Researcher: The target is a DUF1232 domain-containing protein from Leptospira: MNLIEKVKEEFWPKLKTVVSKIPFTEDLIALYYSMMDPETPFRTKLIIAGALIYFISPLDAIPDFIPGAGFLDDAGVIAAVLASVQSAIREEHRIKAREFLEKK

The starting design is a 77-residue minibinder: HHHHGNLTPEEQALEELREKLKEMLLARLRIGVVTLSLAIENVRDNMPDSSLSRRIIAFIEREKQKNEDAIVIVAAN

Predicted starting complex, target first:
Amino acid sequence: MNLIEKVKEEFWPKLKTVVSKIPFTEDLIALYYSMMDPETPFRTKLIIAGALIYFISPLDAIPDFIPGAGFLDDAGVIAAVLASVQSAIREEHRIKAREFLEKK
Amino acid sequence: HHHHGNLTPEEQALEELREKLKEMLLARLRIGVVTLSLAIENVRDNMPDSSLSRRIIAFIEREKQKNEDAIVIVAAN
């Protein structure tokens, strides 16, 4: 299964478990809609897919018994990707993200 | 790295879980490195060279370096 297909299957279940806990939920949903948009360049889709896979990962908490785990920073990776691909997030993607968050 | 002749069944199960979590963490970090490398290239290719684009690249490079450093430590332990 490629990265984009993995995101399609796993993003929404993961998002629903954390929707009230993270401050960048709208941005994550807008990234998802940009990835699904046929007009988004393929390299941009791969960058977005990588960021969303990072978010989907089950290691949300840093396990203390694994040395080096304290270097995990999901927010930093997501922010870095947003900075790189901001121009590929169109207003329609942001509107869809806000509609999801308002409708429940 | 599962073999140690004196481990109890409980100790062996914990070591196997630790190794699986380590593998998952390394996979995530490696995805992060590749993703952030592509993000840097995307800025260079699609943004004008400016103080803003250079600061964005520097930020992404710092996040990439954090993942690379973590890979080294996690893989060694």

Where does it sit?

Modeller: The structures and the changes in binding all come from computation, not measurement. The site is largely hydrophobic. The binder's first helix runs from target loop residues Phe65 and Leu72, past Tyr54 and the acidic Asp74, to a helical surface bearing Ile47, Gly50, Val77 and Ser84. Its second helix covers target Ala79, Ala80 and Ala83.

Researcher: Call the best design so far the template. What does the first trial, R28W in the first helix, do?

Modeller: It is predicted to be deleterious. Binder Arg28 forms a salt bridge with target Asp74 and hydrogen bonds to the backbone of Tyr54 and Leu59. Tryptophan keeps the Tyr54 bond and lies against target Leu59 and Leu72, but loses the salt bridge and the Leu59 bond. Extra hydrophobic contact apparently cannot replace those polar interactions.

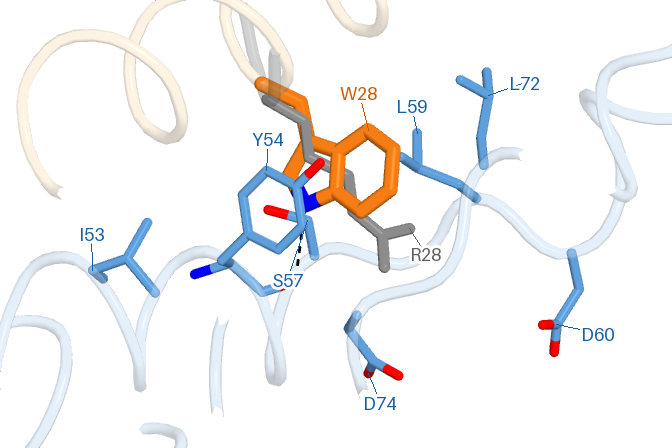
R28W near target Tyr54, Leu59 and Asp74, with the old side chain gray, the new one orange and target residues blue. Dashes in these pictures mark polar contacts in a single prediction; the text follows the consensus of the predictions, so the two can differ.

Researcher: And R28K?

Modeller: This mutation is predicted to be strongly beneficial, and it becomes the template. Lysine retains the salt bridge to target Asp74 and the bond to the Tyr54 backbone, gives up the Leu59 bond and touches Leu72. Binder Ile31 also gains contact with target Tyr54. A slimmer positive side chain may fit better here, although the contacts do not fully explain so large a gain.

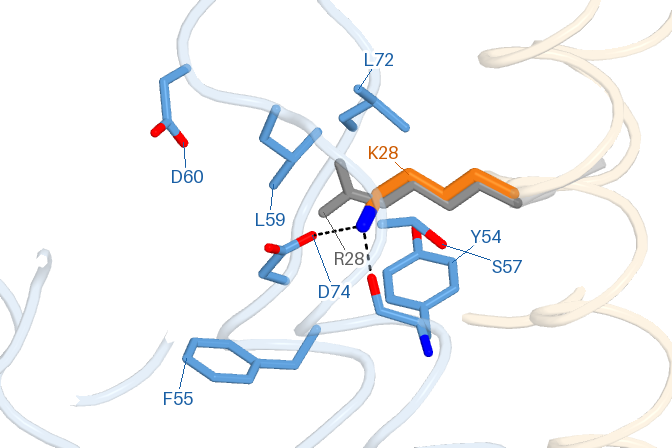
R28K with target Tyr54, Ser57, Leu72 and Asp74.

Researcher: What about T35L, further along that helix?

Modeller: The prediction is strongly deleterious. Binder Thr35 rests against target Ile47, Gly50 and Ala51. Leucine exchanges Ile47 for Val81, while binder Ala39 and Asn42 lose hydrogen bonds to target Ser84. Glycine and alanine let helices approach closely, so a larger side chain probably disturbs that fit.

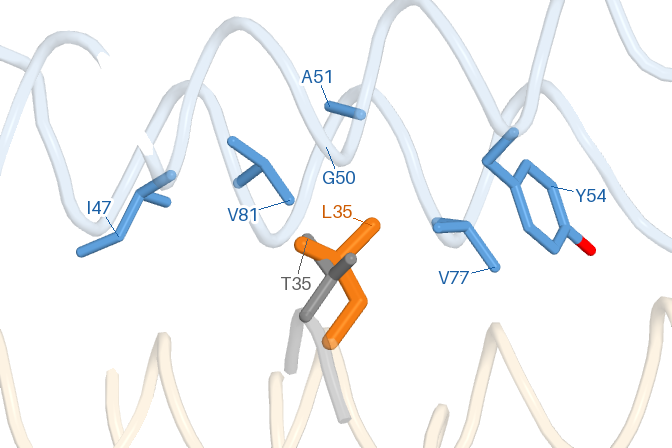
T35L beside target Ile47, Gly50, Ala51 and Val81.

Researcher: How does I60T, in the second helix, fare?

Modeller: It is predicted to be neutral, so the template stays. Threonine touches target Ala80 as isoleucine does, suggesting that a smaller branched residue suffices. Binder Ala39 and Asn42 lose hydrogen bonds to target Ser84 here too, so that loss alone need not be costly.

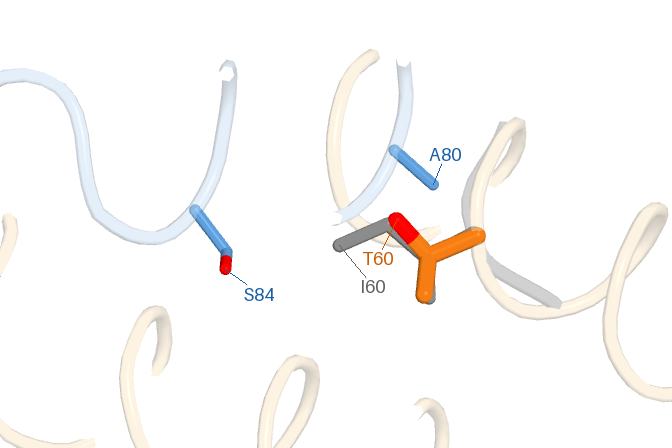
I60T with target Ala80 and Ser84.

Researcher: What happens with N77Q, at the binder's C-terminus?

Modeller: Predicted binding is essentially unchanged. Both amide side chains lie against target Pro67. Binder Ile73 loses contact with target Pro67 and Gly68 at no evident cost, which suggests that this edge of the interface contributes little.

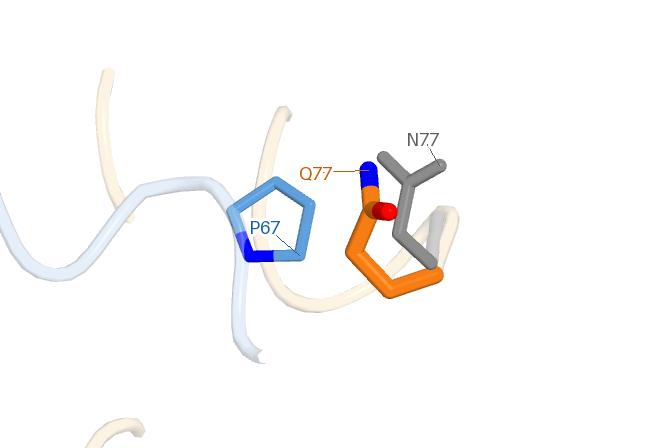
N77Q next to target Pro67.

Researcher: And K22G, in the first helix?

Modeller: That is predicted to be beneficial, and the template now carries K22G/R28K. Lysine and glycine alike only graze target Ile66. Binder Asn67 gains packing against target Tyr54 while binder Ile31 loses it, and binder Leu25 and Lys28 lose contact with target Leu72. These shifts do not explain the improvement, particularly as glycine usually destabilizes a helix.

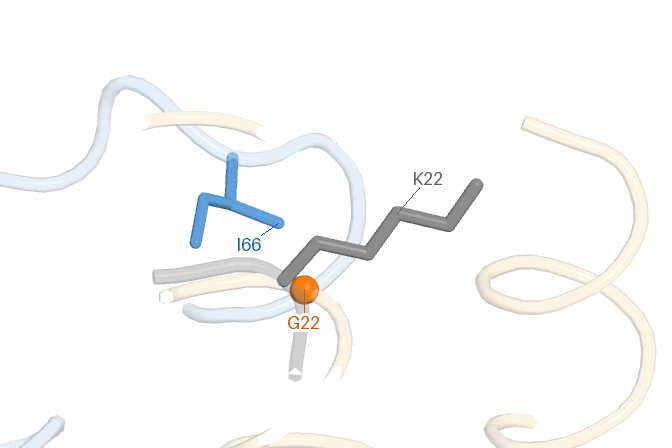
K22G near target Ile66.

Researcher: What does L38S do?

Modeller: A strongly deleterious effect is predicted. Binder Leu38 lies against target Ile47. Serine still reaches it, but is small and polar, and probably covers that hydrophobic side chain poorly. Hydrogen bonds to target Ser84 also disappear, as does the packing of binder Asn67 against target Tyr54.

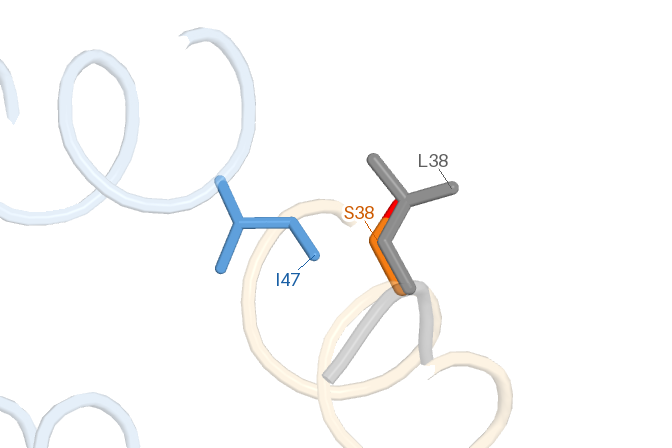
L38S beside target Ile47.

Researcher: How does T35I compare with the template?

Modeller: It is predicted to be strongly deleterious. Isoleucine branches like threonine, yet it loses target Ile47 and sits on Gly50 and Ala51. Nearby, binder Ile31 loses target Gly50 and Ile53. Both leucine and isoleucine add bulk and remove a hydroxyl, so threonine's size, its polarity or both may matter.

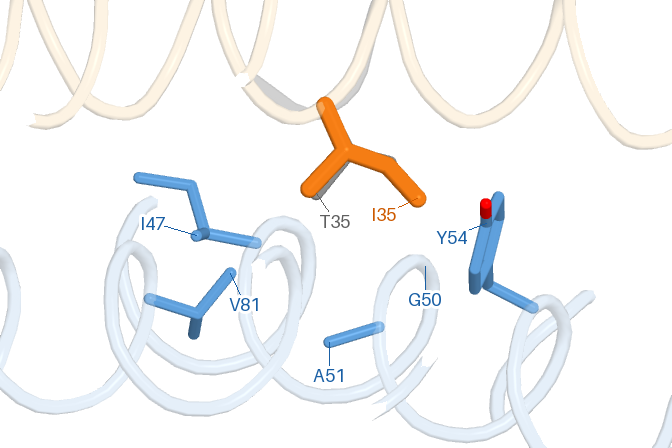
T35I with target Ile47, Gly50 and Ala51.

Researcher: And A39M, one helical turn along?

Modeller: This comes out as strongly deleterious in the predictions. Binder Ala39 hydrogen bonds through its backbone to target Ser84. The methionine variant cannot be placed reliably on the target, so its contacts are unknown. A backbone that approaches so closely may leave no room for a long side chain.

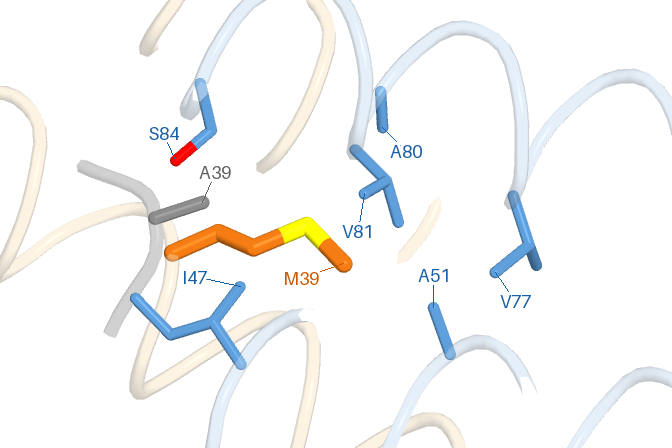
A39M among target Ile47, Val81 and Ser84.

Researcher: What about L21W, earlier in that helix?

Modeller: The predicted effect is neutral, and leucine stays. Binder Leu21 touches target Leu59 and Phe65. Tryptophan keeps Phe65, adds Pro63 and Ile66, and hydrogen bonds to the target's Ala61 backbone. However, binder positions 21 and 25 lose target Leu59, and binder Arg18 loses target Phe65. The gains and losses may cancel.

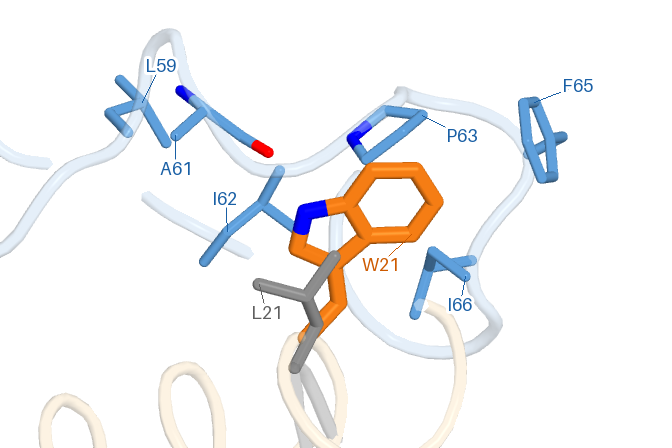
L21W with target Leu59, Ala61, Pro63, Phe65 and Ile66.

Researcher: What is the outcome for K28D?

Modeller: It is predicted to be strongly deleterious. In this template, binder Lys28 forms salt bridges with target Asp60 and Asp74. No dependable arrangement of the complex emerges with aspartate. A negative charge would probably repel those carboxylates, consistent with lysine and arginine both outranking uncharged tryptophan.

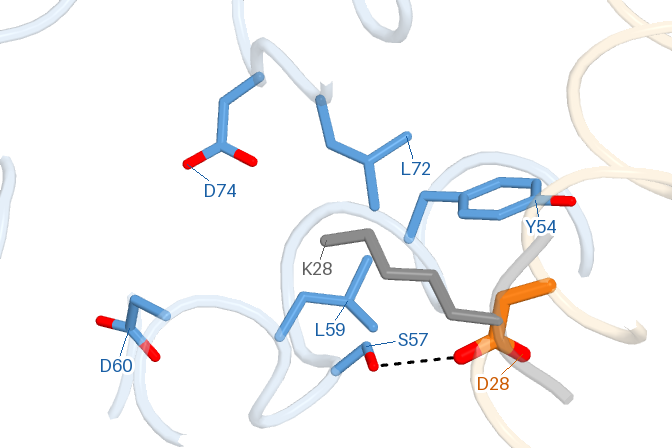
K28D near target Tyr54, Asp60 and Asp74.

Researcher: And N77L?

Modeller: That is expected to be neutral. Binder Asn77 only brushes target Pro67 in this template, whereas leucine settles against target Ile66. Chain ends are often mobile, which may be why a hydrophobic contact here brings no clear advantage.

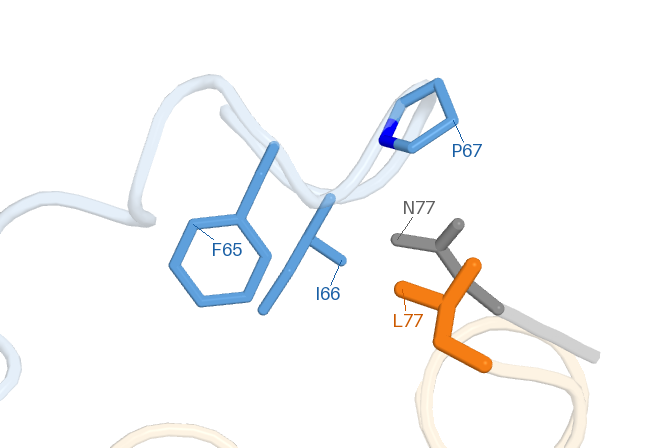
N77L beside target Phe65, Ile66 and Pro67.

Researcher: How does L36F, in the first helix, turn out?

Modeller: Strongly deleterious, according to the prediction. Both side chains contact target Val77, but with phenylalanine, binder Leu29 loses target Leu72, and hydrogen bonds to target Ser84 go. Binder Phe59 newly touches target Gly76. Such scattered changes suggest that the rigid ring shifts how the helices sit.

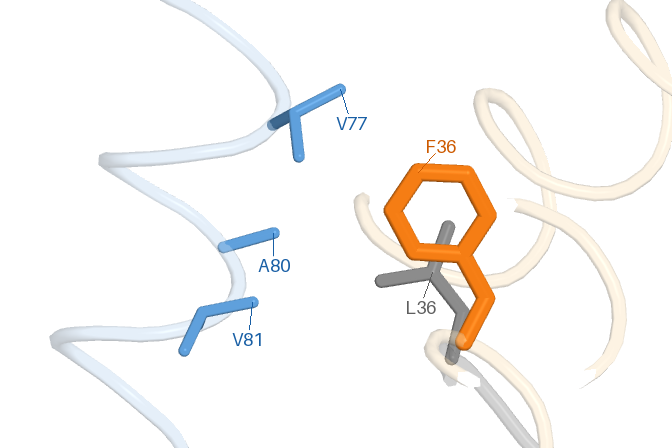
L36F with target Val77, Ala80 and Val81.

Researcher: What does N77Q do now that the template includes K22G?

Modeller: It is again predicted to be neutral. Glutamine meets target Pro67 more fully than asparagine does, and packing appears between binder Met24 and target Leu59, and between binder Asp45 and target Arg43. These additions seem to count for little, and Asn77 stays in the binder.

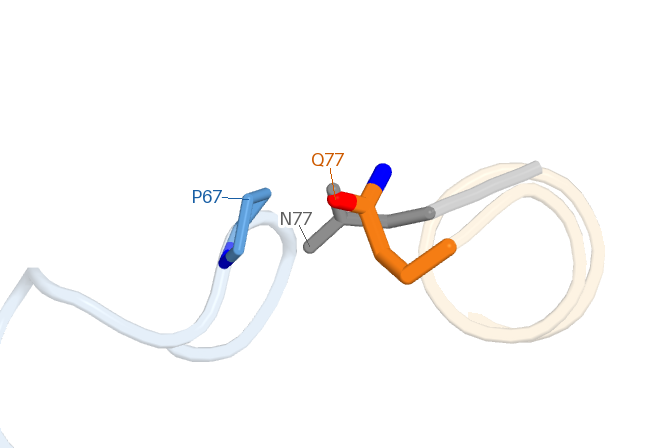
N77Q alongside target Pro67.

Researcher: And I60E?

Modeller: The mutation is predicted to be strongly deleterious. Binder Ile60 rests on target Ala80, and the glutamate variant has no trustworthy placement. Since threonine is tolerated, some polarity seems acceptable. The likelier problem is burying a longer, charged side chain against a nonpolar surface.

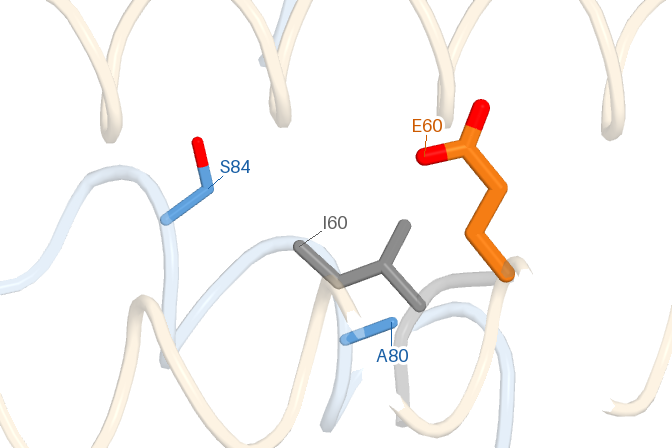
I60E laid onto the earlier design's pose, with target Ala80 and Ser84.

Researcher: What about G32V, in the first helix?

Modeller: Its predicted effect is strongly deleterious. Binder Gly32 makes only glancing contact with target Tyr54. Valine presses against target Tyr54 and Val77, but binder Lys28 loses its salt bridge to target Asp74. Binder Met24 and Ile31 also lose target Pro58 and Ile53, respectively. The added side chain plausibly acts as a wedge, making its own contacts at its neighbours' expense.

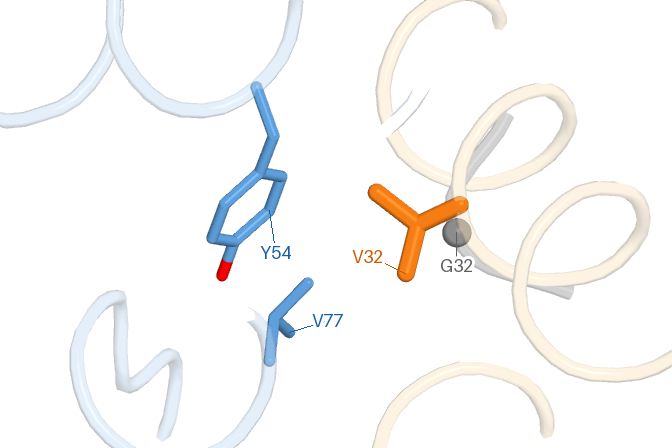
G32V with target Tyr54 and Val77.

Researcher: How does nearby R30F fare?

Modeller: It is predicted to be neutral. Neither arginine nor phenylalanine keeps a consistent contact with the target, probably because the position points away. Binder Asp45 gains packing against target Arg43 and binder Arg18 loses target Phe65, with no apparent net effect.

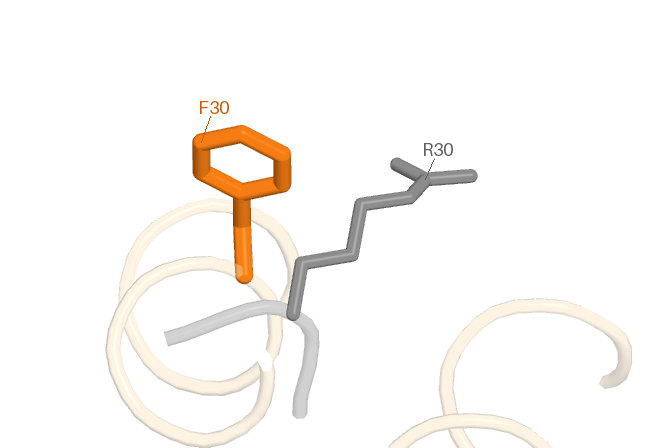
R30F, with no target residue close enough to be drawn.

Researcher: And L36Y?

Modeller: A strongly deleterious outcome is predicted. Binder Leu36 sits against target Val77, while the tyrosine variant cannot be positioned with confidence. Together with phenylalanine, this suggests that aromatic rings fit poorly here, and burying a hydroxyl could add a further cost.

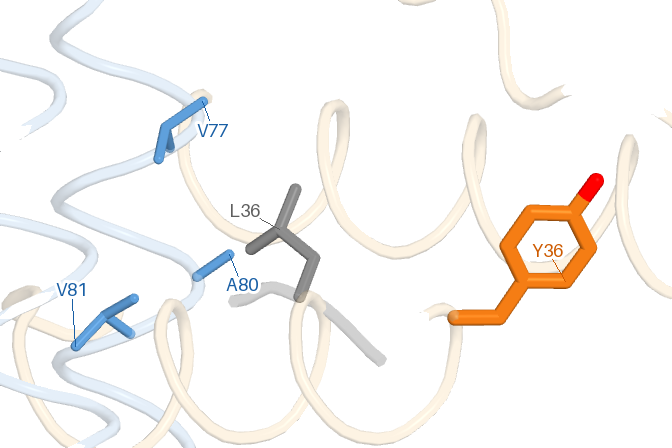
L36Y laid onto the earlier design's pose, with target Val77, Ala80 and Val81.

Researcher: Which design ranks best overall?

Modeller: The K22G/R28K variant, which has a confidently modelled interface and is predicted to bind far better than the start: HHHHGNLTPEEQALEELREKLGEMLLAKLRIGVVTLSLAIENVRDNMPDSSLSRRIIAFIEREKQKNEDAIVIVAAN

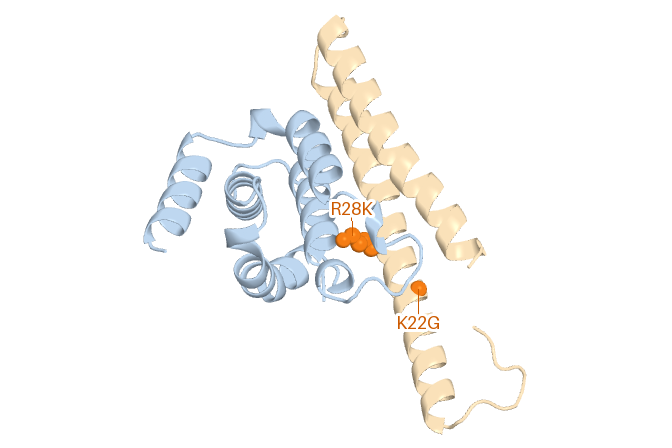
The whole final complex, with the target pale blue, the binder pale orange and K22G/R28K as orange spheres.

Researcher: So what does this target want from a binder?

Modeller: The predictions favor a positive charge at binder position 28, preferably lysine, facing target Asp60 and Asp74. Tryptophan is disfavored there, and aspartate strongly so. Along the same helix they favor small residues where the target comes close: binder Gly32, Thr35 and Ala39 each fare much worse when enlarged.

Around these, they favor binder Leu36 over an aromatic ring against target Val77, and binder Leu38 over serine against target Ile47. Binder position 60 accepts isoleucine or threonine on target Ala80, but not glutamate. Glycine is preferred to lysine at binder position 22 for unclear reasons, while positions 21, 30 and 77 tolerate the substitutions tried without gaining from them. Overall, the predictions favor a close, mostly hydrophobic fit around a well-placed positive charge, and disfavor added bulk in its centre even when that creates new contacts.